User: The target is the YueH-like protein from Anoxybacillus.

Target sequence: MSKMKIRKTCIHQDSTQQNVYIYENKKEQYIVVAIPYLEWSMHVTYDDFTHIESRLQQSLANVLDEQYVRPLAMKLAQWMREM

Starting antibody Fv, numbered sequentially along each chain: VH: EVQLVESGGGLVKPGGSLRLSCAASGFTFSNYYMHWVRQTPEKRLEWVATIFDGTGTAYFPDSVKGRFTISRDNAKNSLYLQMNSLRAEDTAVYYCARQIIDPDTLVIAALDVWGQGTTVTVSS VL: DIVMTQTPLSLSVTPGQPASISCKSSQRVDDEDLPSQLNWYLQKPGQSPQLLIYYGSKRASGVPDRFSGSGSGTDFTLKISRVEAEDVGVYYCMQSFQYPDTFGGGTKVEIK

Modelled complex:
């Protein structure tokens, strides 16, 4: 069964909150996280969860200034684990 | 039994280069993010570099960006810091450090294991 | 960069008495969805730093419960309920909320 959750967070300090979409497909064993404001998404299999924080930081660095990467990556990792 | 041992420090002239090594033991090295932190003669601590587990992605403060590179060899349980274009202000004790893993909460860049440090002196 | 300011610069404490160290950051090191990314280290004389507290208040493994951390946002405090001789050294706070990671200037704790 698939599940989607929508979370809200500031991407930059003191910015307006932006939607974060987290889709899980338990049958196919993957999660997709997407942030339309950044035109960014990432597909992650269950096998890759051990390294999810580094993968998120590496990917977000392509679309977001370095100083904002770690706080956002930490939140995304936590929300993905909560699915 | 968890251990980090730095080596490669020494005296070097400004503009010179030096390569530091850190040997890890007692834990699964490849699972951990690793850092270099230096302590100046004034006892101030400065973060120097972070490297993630298998991707090679690294982060640096502006003070060393472009001059220092960080690398790891997971097969040898080793972490490295290549320091180029050294300056007097790079004089410090250099520590390698392991980032903690907390299984119940968010990943934290807190450093739970530190080596004993290796001294780098940059002097004319 | 986030500037971390510690006060006092030094403390001289009678054994068995409490000690309190302040760390203030120039910007928040938390947000509504993320716990404080504020860490405390102790460097004993002649030793490397050791982690005491992370997440602002969570004790690292093996750290005695006389050490406690509190605070949020930009204002953080480390307390030692009863200072012992082995607690002598320099205490540092550090933020790991955003790059570059930055440390406070340190607070030296001595026994009277």
């Amino acid at each position: 069964m698939s599940k989607m959750k929508i979370r809200k967070t500031c991407i930059h300090q003191d910015s307006t909150q932006q939607n974060v979409y987290i889709y899980e497909n338990k049958k196919e064993q993957y999660i997709v996280v997407a942030i339309p404001y950044l035109e960014w998404s990432m597909h992650v299999t269950y096998d890759d969860f051990t390294h999810i924080e580094s993968r998120l930081q590496q990917s977000l660095a392509n679309v977001l200034d370095e100083q904002y990467v770690r706080p956002l990556a930490m939140k995304l990792a936590q929300w993905m684990r909560e699915m | 039994e968890v251990q980090l041992v730095e080596s490669g420090g020494g005296l070097v002239k400004p503009g010179g280069s030096l390569r530091l090594s850190c040997a890890a033991s007692g834990f699964t090295f490849s699972n951990y993010y690793m850092h270099w932190v230096r302590q100046t003669p004034e006892k101030r601590l400065e973060w120097v570099a972070t490297i993630f587990d298998g991707t090679g992605t690294a982060y640096f403060p502006d003070s060393v960006k472009g001059r220092f590179t960080i690398s790891r060899d997971n097969a040898k349980n080793s972490l490295y810091l290549q320091m180029n274009s050294l300056r007097a202000e790079d004089t410090a004790v250099y520590y390698c450090a392991r980032q903690i893993i907390d299984p119940d909460t968010l990943v934290i860049a807190a450093l739970d294991v530190w080596g004993q440090g290796t001294t780098v002196t940059v002097s004319s | 960069d986030i500037v971390m300011t510690q006060t006092p610069l030094s403390l001289s404490v009678t054994p068995g008495q409490p000690a309190s160290i302040s760390c203030k950051s120039s910007q928040r090191v938390d947000d509504e969805d993320l716990p404080s990314q504020l860490n405390w280290y102790l460097q004993k004389p002649g030793q490397s730093p050791q982690l005491l507290i992370y997440y602002g208040s969570k004790r690292a493994s093996g750290v005695p419960d006389r050490f406690s951390g509190s605070g949020s946002g930009t204002d953080f405090t480390l307390k030692i309920s009863r200072v012992e001789a082995e607690d002598v050294g320099v205490y540092y706070c550090m933020q790991s909320f955003q790059y570059p990671d930055t440390f406070g200037g340190g607070t030296k704790v001595e026994i009277k």

Model: All structures and binding effects here are computed, and would need experiments to confirm them.

User: What does heavy Phe52Met + Tyr59Leu do?

Model: The pair is predicted to be neutral, so the starting design remains the incumbent. In CDR-H2, Met52 lies against target Ser54 and Gln57 as phenylalanine does, and Leu59 takes over tyrosine's contact with target Glu66. Neither contact seems to require an aromatic ring.

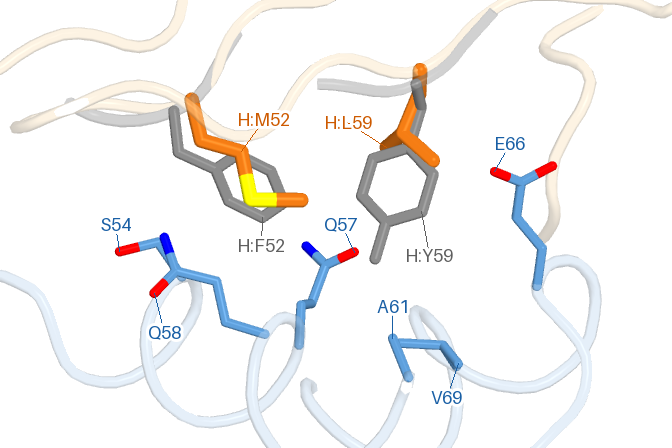
Heavy Phe52Met + Tyr59Leu, with old side chains gray, new ones orange, and target residues including Ser54, Gln57 and Glu66 blue. The close-ups each come from a single predicted structure, whose polar contacts are dashed; the discussion ignores those that don't recur across predictions.

User: And light Gln37Tyr?

Model: It is predicted to impair binding severely. Gln37 in CDR-L1 rests against target Met74, whereas the tyrosine candidate cannot be placed reliably on the target. The rigid ring may be too bulky here.

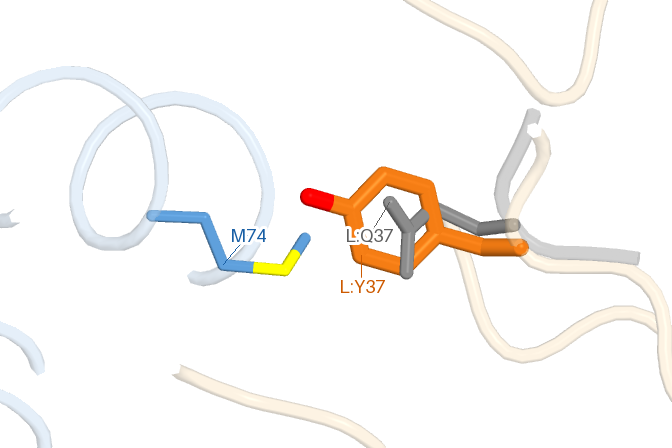
Light Gln37Tyr beside target Met74.

User: How does heavy Tyr33His fare?

Model: Binding is predicted to be essentially unchanged, and the incumbent stays. Tyr33 in CDR-H1 touches target Glu53 and Ser54 and hydrogen-bonds to the latter's backbone; histidine bonds to Glu53 instead. Elsewhere, a hydrogen bond forms between light Gln98 and target Gln67 while one between heavy Thr57 and target Gln58 disappears, so the exchanges may cancel.

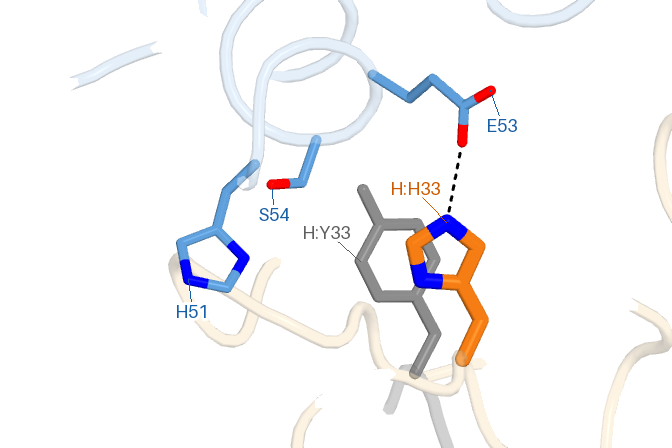
Heavy Tyr33His with target His51, Glu53 and Ser54.

User: What about heavy Tyr33Phe?

Model: This is predicted to improve binding, and the candidate becomes the incumbent. Removing the hydroxyl costs the backbone hydrogen bond, but the ring still meets target Glu53 and Ser54. Heavy Phe52 gains contact with target Gln58 and heavy Val107 with target Met74, while heavy Leu106 leaves target Gln78. The plain ring may let its neighbours settle more favorably.

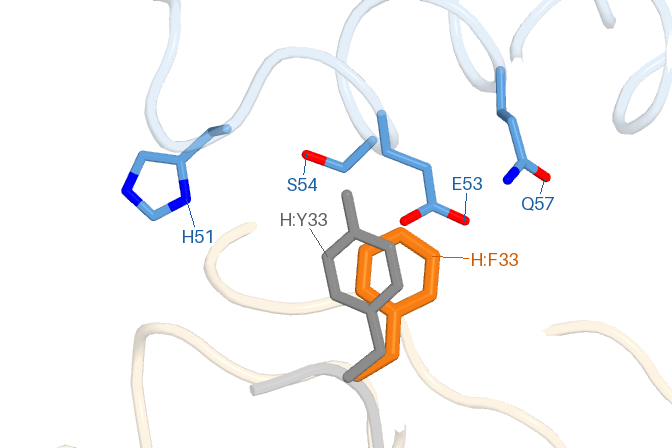
Heavy Tyr33Phe with target His51, Glu53, Ser54 and Gln57.

User: What happens with heavy Asp53Ser?

Model: It is predicted to be strongly deleterious. Asp53 in CDR-H2 hydrogen-bonds to target His51 and Ser54, which serine hardly reaches, and the contacts just gained by heavy Phe52 and Val107 disappear. Serine is probably too short to replace the carboxylate as an anchor.

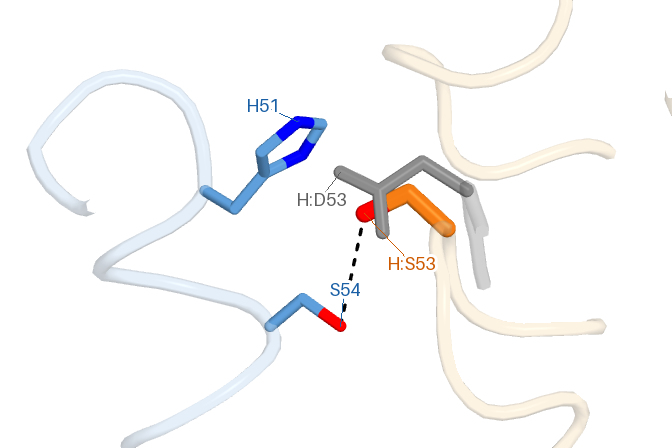
Heavy Asp53Ser beside target His51 and Ser54.

User: And light Leu34Gly?

Model: This change is predicted to impair binding greatly. Leu34 in CDR-L1 sits against target Met74 and Lys75, and with glycine no dependable complex emerges. Removing the side chain probably sacrifices nonpolar packing and may loosen the loop.

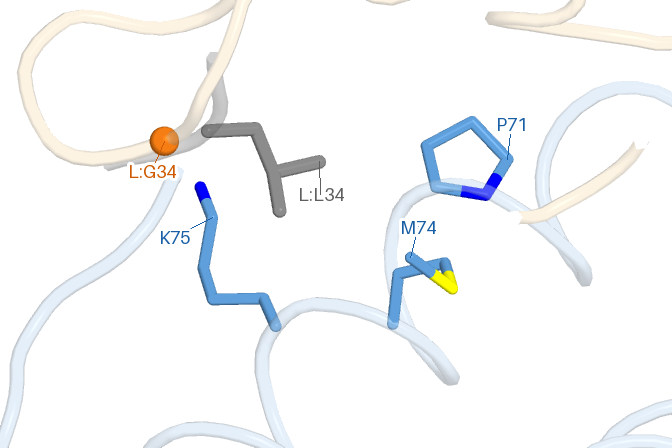
Light Leu34Gly with target Pro71, Met74 and Lys75.

User: What about light Leu34Trp?

Model: Tryptophan is also predicted to be strongly deleterious. Leucine's fit against target Met74 and Lys75 gives way to an uncertain binding arrangement. A hydrophobic side chain apparently needs a suitable size and shape here too.

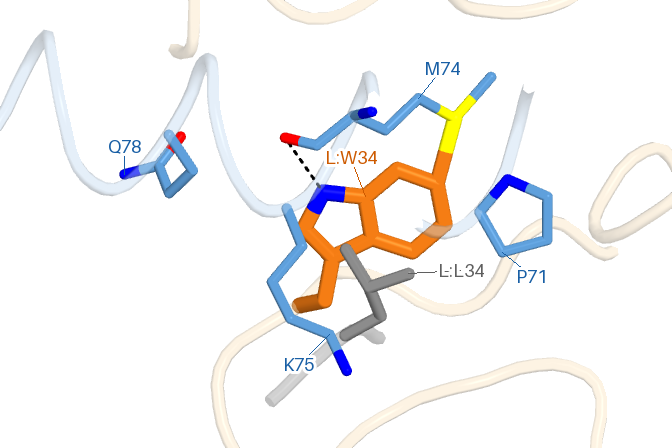
Light Leu34Trp with target Pro71, Met74, Lys75 and Gln78.

User: How does heavy Asn31Gln + Ile108Thr do?

Model: The pair is predicted to impair binding and is not kept. In CDR-H1, the longer Gln31 rests on target His51, which asparagine only brushes. In CDR-H3, position 108 trades a marginal contact with target Glu53 for one with Met74. Heavy Phe33 also loses target Glu53, which may contribute, but neither change can be blamed alone.

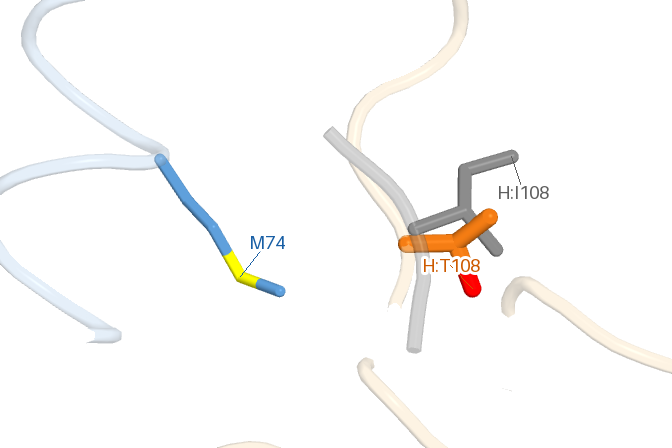
Heavy Ile108Thr near target Met74.

User: What does heavy Gln99Asp do?

Model: It is predicted to impair binding sharply. Gln99 in CDR-H3 hydrogen-bonds to target Glu53, while the aspartate candidate has no trustworthy placement. Replacing a hydrogen-bond donor with a negative charge beside glutamate probably turns attraction into repulsion.

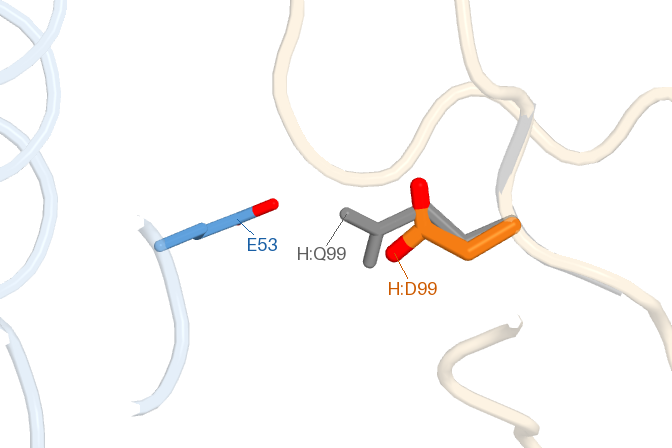
Heavy Gln99Asp overlaid on the earlier design's pose, with target Glu53.

User: And heavy Val107Leu?

Model: This change is predicted to be beneficial and is carried forward. Val107 in CDR-H3 touches target Glu53 and Met74; leucine keeps only Met74, and heavy Phe33 also loses target Glu53. The longer branch may fit methionine better, but the contacts alone do not explain the gain.

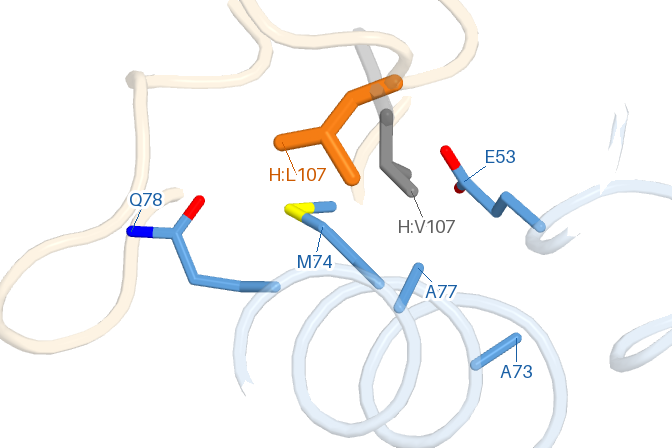
Heavy Val107Leu with target Glu53, Ala73, Met74, Ala77 and Gln78.

User: What about heavy Gly54Val + Ile108Thr?

Model: Together they are predicted to improve binding, giving a new incumbent. In CDR-H2, Gly54 only grazes target Gln58, whereas valine supplies a side chain that rests on target His51. Heavy Thr108 keeps isoleucine's packing and backbone hydrogen bond with target Glu53 and adds a bond through its hydroxyl, though it loses target Ser54. Heavy Phe52 loses target Gln58. The threonine also appears in the earlier unfavorable pair, so it cannot take the credit alone.

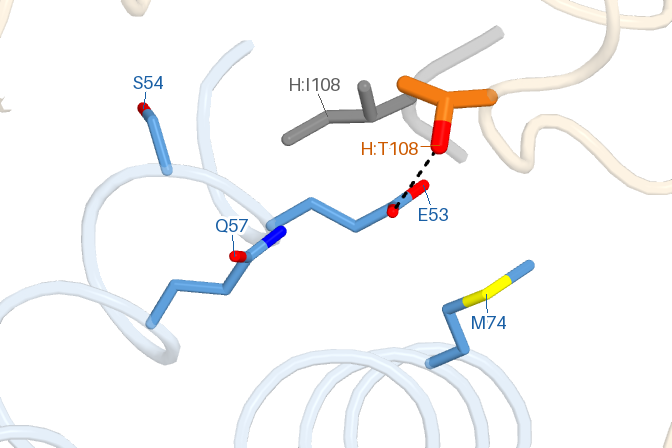
Heavy Ile108Thr with target Glu53, Ser54, Gln57 and Met74.

User: How does light Tyr99Leu + Asp101Tyr fare?

Model: This CDR-L3 pair is predicted to be beneficial and joins the incumbent. Light Tyr99 hydrogen-bonds to target Gln57 and leans on Arg70, while leucine meets target Glu66 instead. Light Asp101 forms a salt bridge with target Arg70, which its replacement scarcely contacts.

Those local losses do not explain an improvement, but the antibody also shifts on the target. Heavy Phe33 gains target Gln57 and Gln58, and heavy Asn31 gains target His51, while heavy Asp53 lets go of that histidine and heavy Phe52 leaves target Ser54. The benefit may come from this new seating.

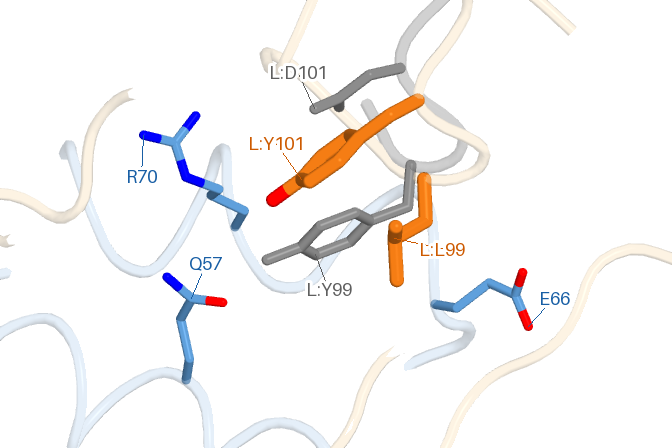
Light Tyr99Leu + Asp101Tyr with target Gln57, Glu66 and Arg70.

User: What happens with heavy Leu107Gln?

Model: It is predicted to be highly deleterious. The leucine lies against target Glu53 and Met74, and glutamine leaves the bound arrangement unresolved. Since both valine and leucine are accommodated, a polar amide probably suits this spot beside methionine poorly.

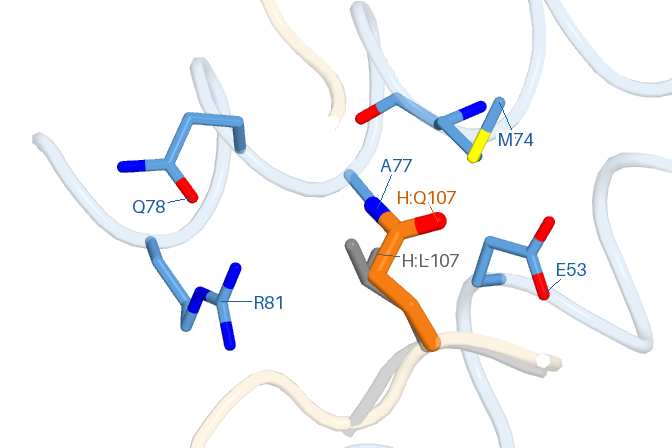
Heavy Leu107Gln overlaid on the earlier design's pose, with target residues including Glu53, Met74 and Ala77.

User: And light Leu34Lys?

Model: Lysine is predicted to impair binding severely. In the incumbent, light Leu34 touches target Met74, Lys75 and Gln78; the candidate yields no reliable complex. A positive charge beside target Lys75 and the loss of branched nonpolar packing are both plausible causes.

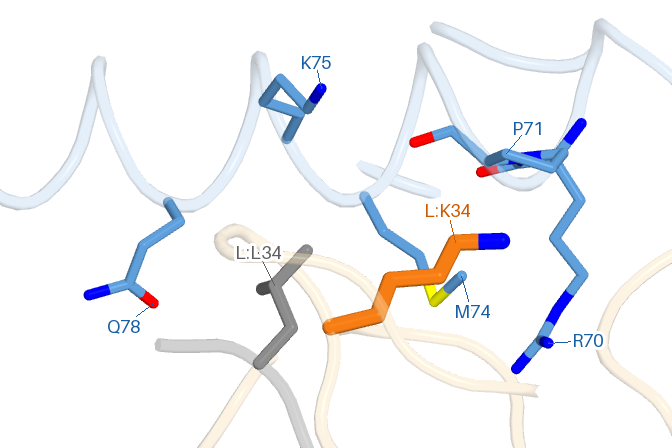
Light Leu34Lys overlaid on the earlier design's pose, with target residues including Met74, Lys75 and Gln78.

User: What about heavy Phe33His + light Gln37Met?

Model: This candidate is predicted to be deleterious. Heavy Phe33 covers target Ser54, Gln57 and Gln58, whereas histidine only skims the first two. Light Met37 keeps contact with target Met74 but lacks the amide that hydrogen-bonds to target Arg70. Heavy Phe52 and Asp53 also leave target Gln58 and return to Ser54 and His51, respectively. Either change could be responsible.

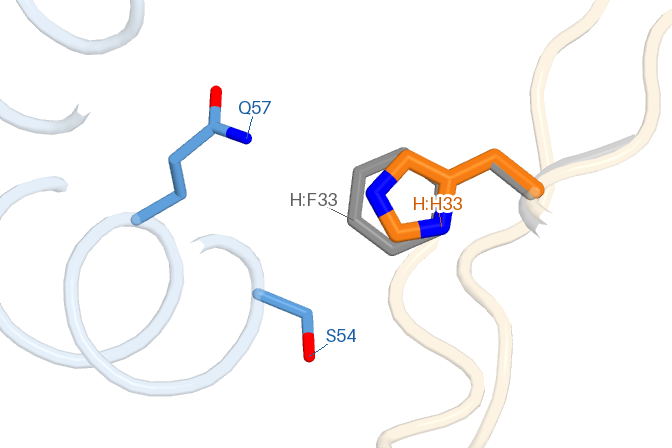
Heavy Phe33His with target Ser54 and Gln57, the old binder overlaid on the new pose.

User: How does heavy Tyr59Val + light Leu34Asp do?

Model: The pair is predicted to impair binding greatly. Heavy Tyr59 contacts target Glu66 and light Leu34 contacts target Met74, Lys75 and Gln78, but the candidate cannot be positioned with confidence. A poor fit for aspartate would agree with the other replacements of that leucine, although the valine's share is unknown.

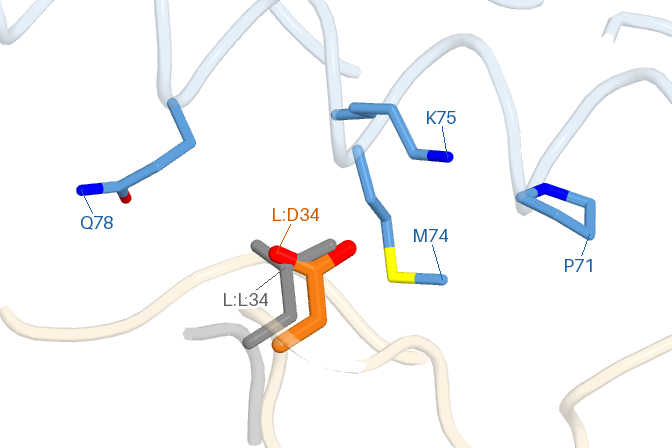
Light Leu34Asp overlaid on the earlier design's pose, with target Pro71, Met74, Lys75 and Gln78.

User: Which candidate ranks highest overall?

Model: It carries heavy Tyr33Phe + Gly54Val + Val107Leu + Ile108Thr and light Tyr99Leu + Asp101Tyr. It is predicted to bind far better than the start, with a confidently modelled interface.

Its sequence: VH: EVQLVESGGGLVKPGGSLRLSCAASGFTFSNYFMHWVRQTPEKRLEWVATIFDVTGTAYFPDSVKGRFTISRDNAKNSLYLQMNSLRAEDTAVYYCARQIIDPDTLLTAALDVWGQGTTVTVSS VL: DIVMTQTPLSLSVTPGQPASISCKSSQRVDDEDLPSQLNWYLQKPGQSPQLLIYYGSKRASGVPDRFSGSGSGTDFTLKISRVEAEDVGVYYCMQSFQLPYTFGGGTKVEIK

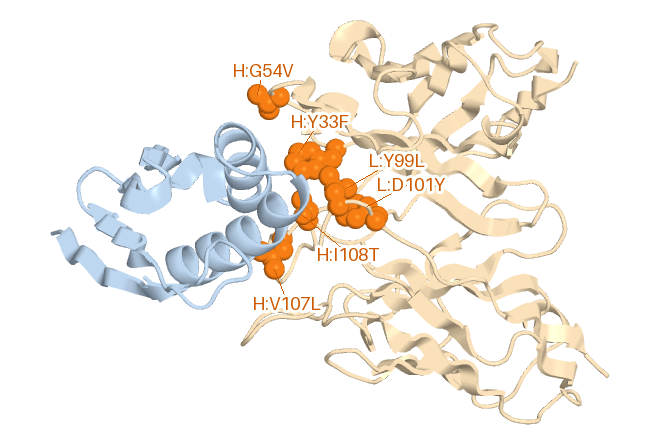
The whole final complex, with the target pale blue, the binder pale orange and side chains that differ from the start as orange spheres.

User: What does this target want from a binder?

Model: The predictions favor medium-sized nonpolar side chains around the target helix bearing Met74, especially leucine at light 34 and heavy 107. Along the helix bearing target Ser54, Gln57 and Gln58, they favor phenylalanine at heavy 33. Heavy 52 and 59 appear more tolerant, accepting methionine and leucine together.

Polar partners complete the modelled interface. Heavy Asp53 and Thr55 hydrogen-bond to target Gln58, heavy Thr108 to target Glu53, Gln57 and Arg70, and light Gln37 to target Arg70, while light Asp31 pairs with target Lys75. Heavy Val54 with Thr108, and light Leu99 with Tyr101, are supported only as pairs.

The predictions disfavor tiny, bulky or charged residues at light 34, tyrosine at light 37, serine at heavy 53, glutamine at heavy 107, and aspartate at heavy 99 near target Glu53. They do allow giving up a hydrogen bond or salt bridge, apparently when the surrounding fit improves.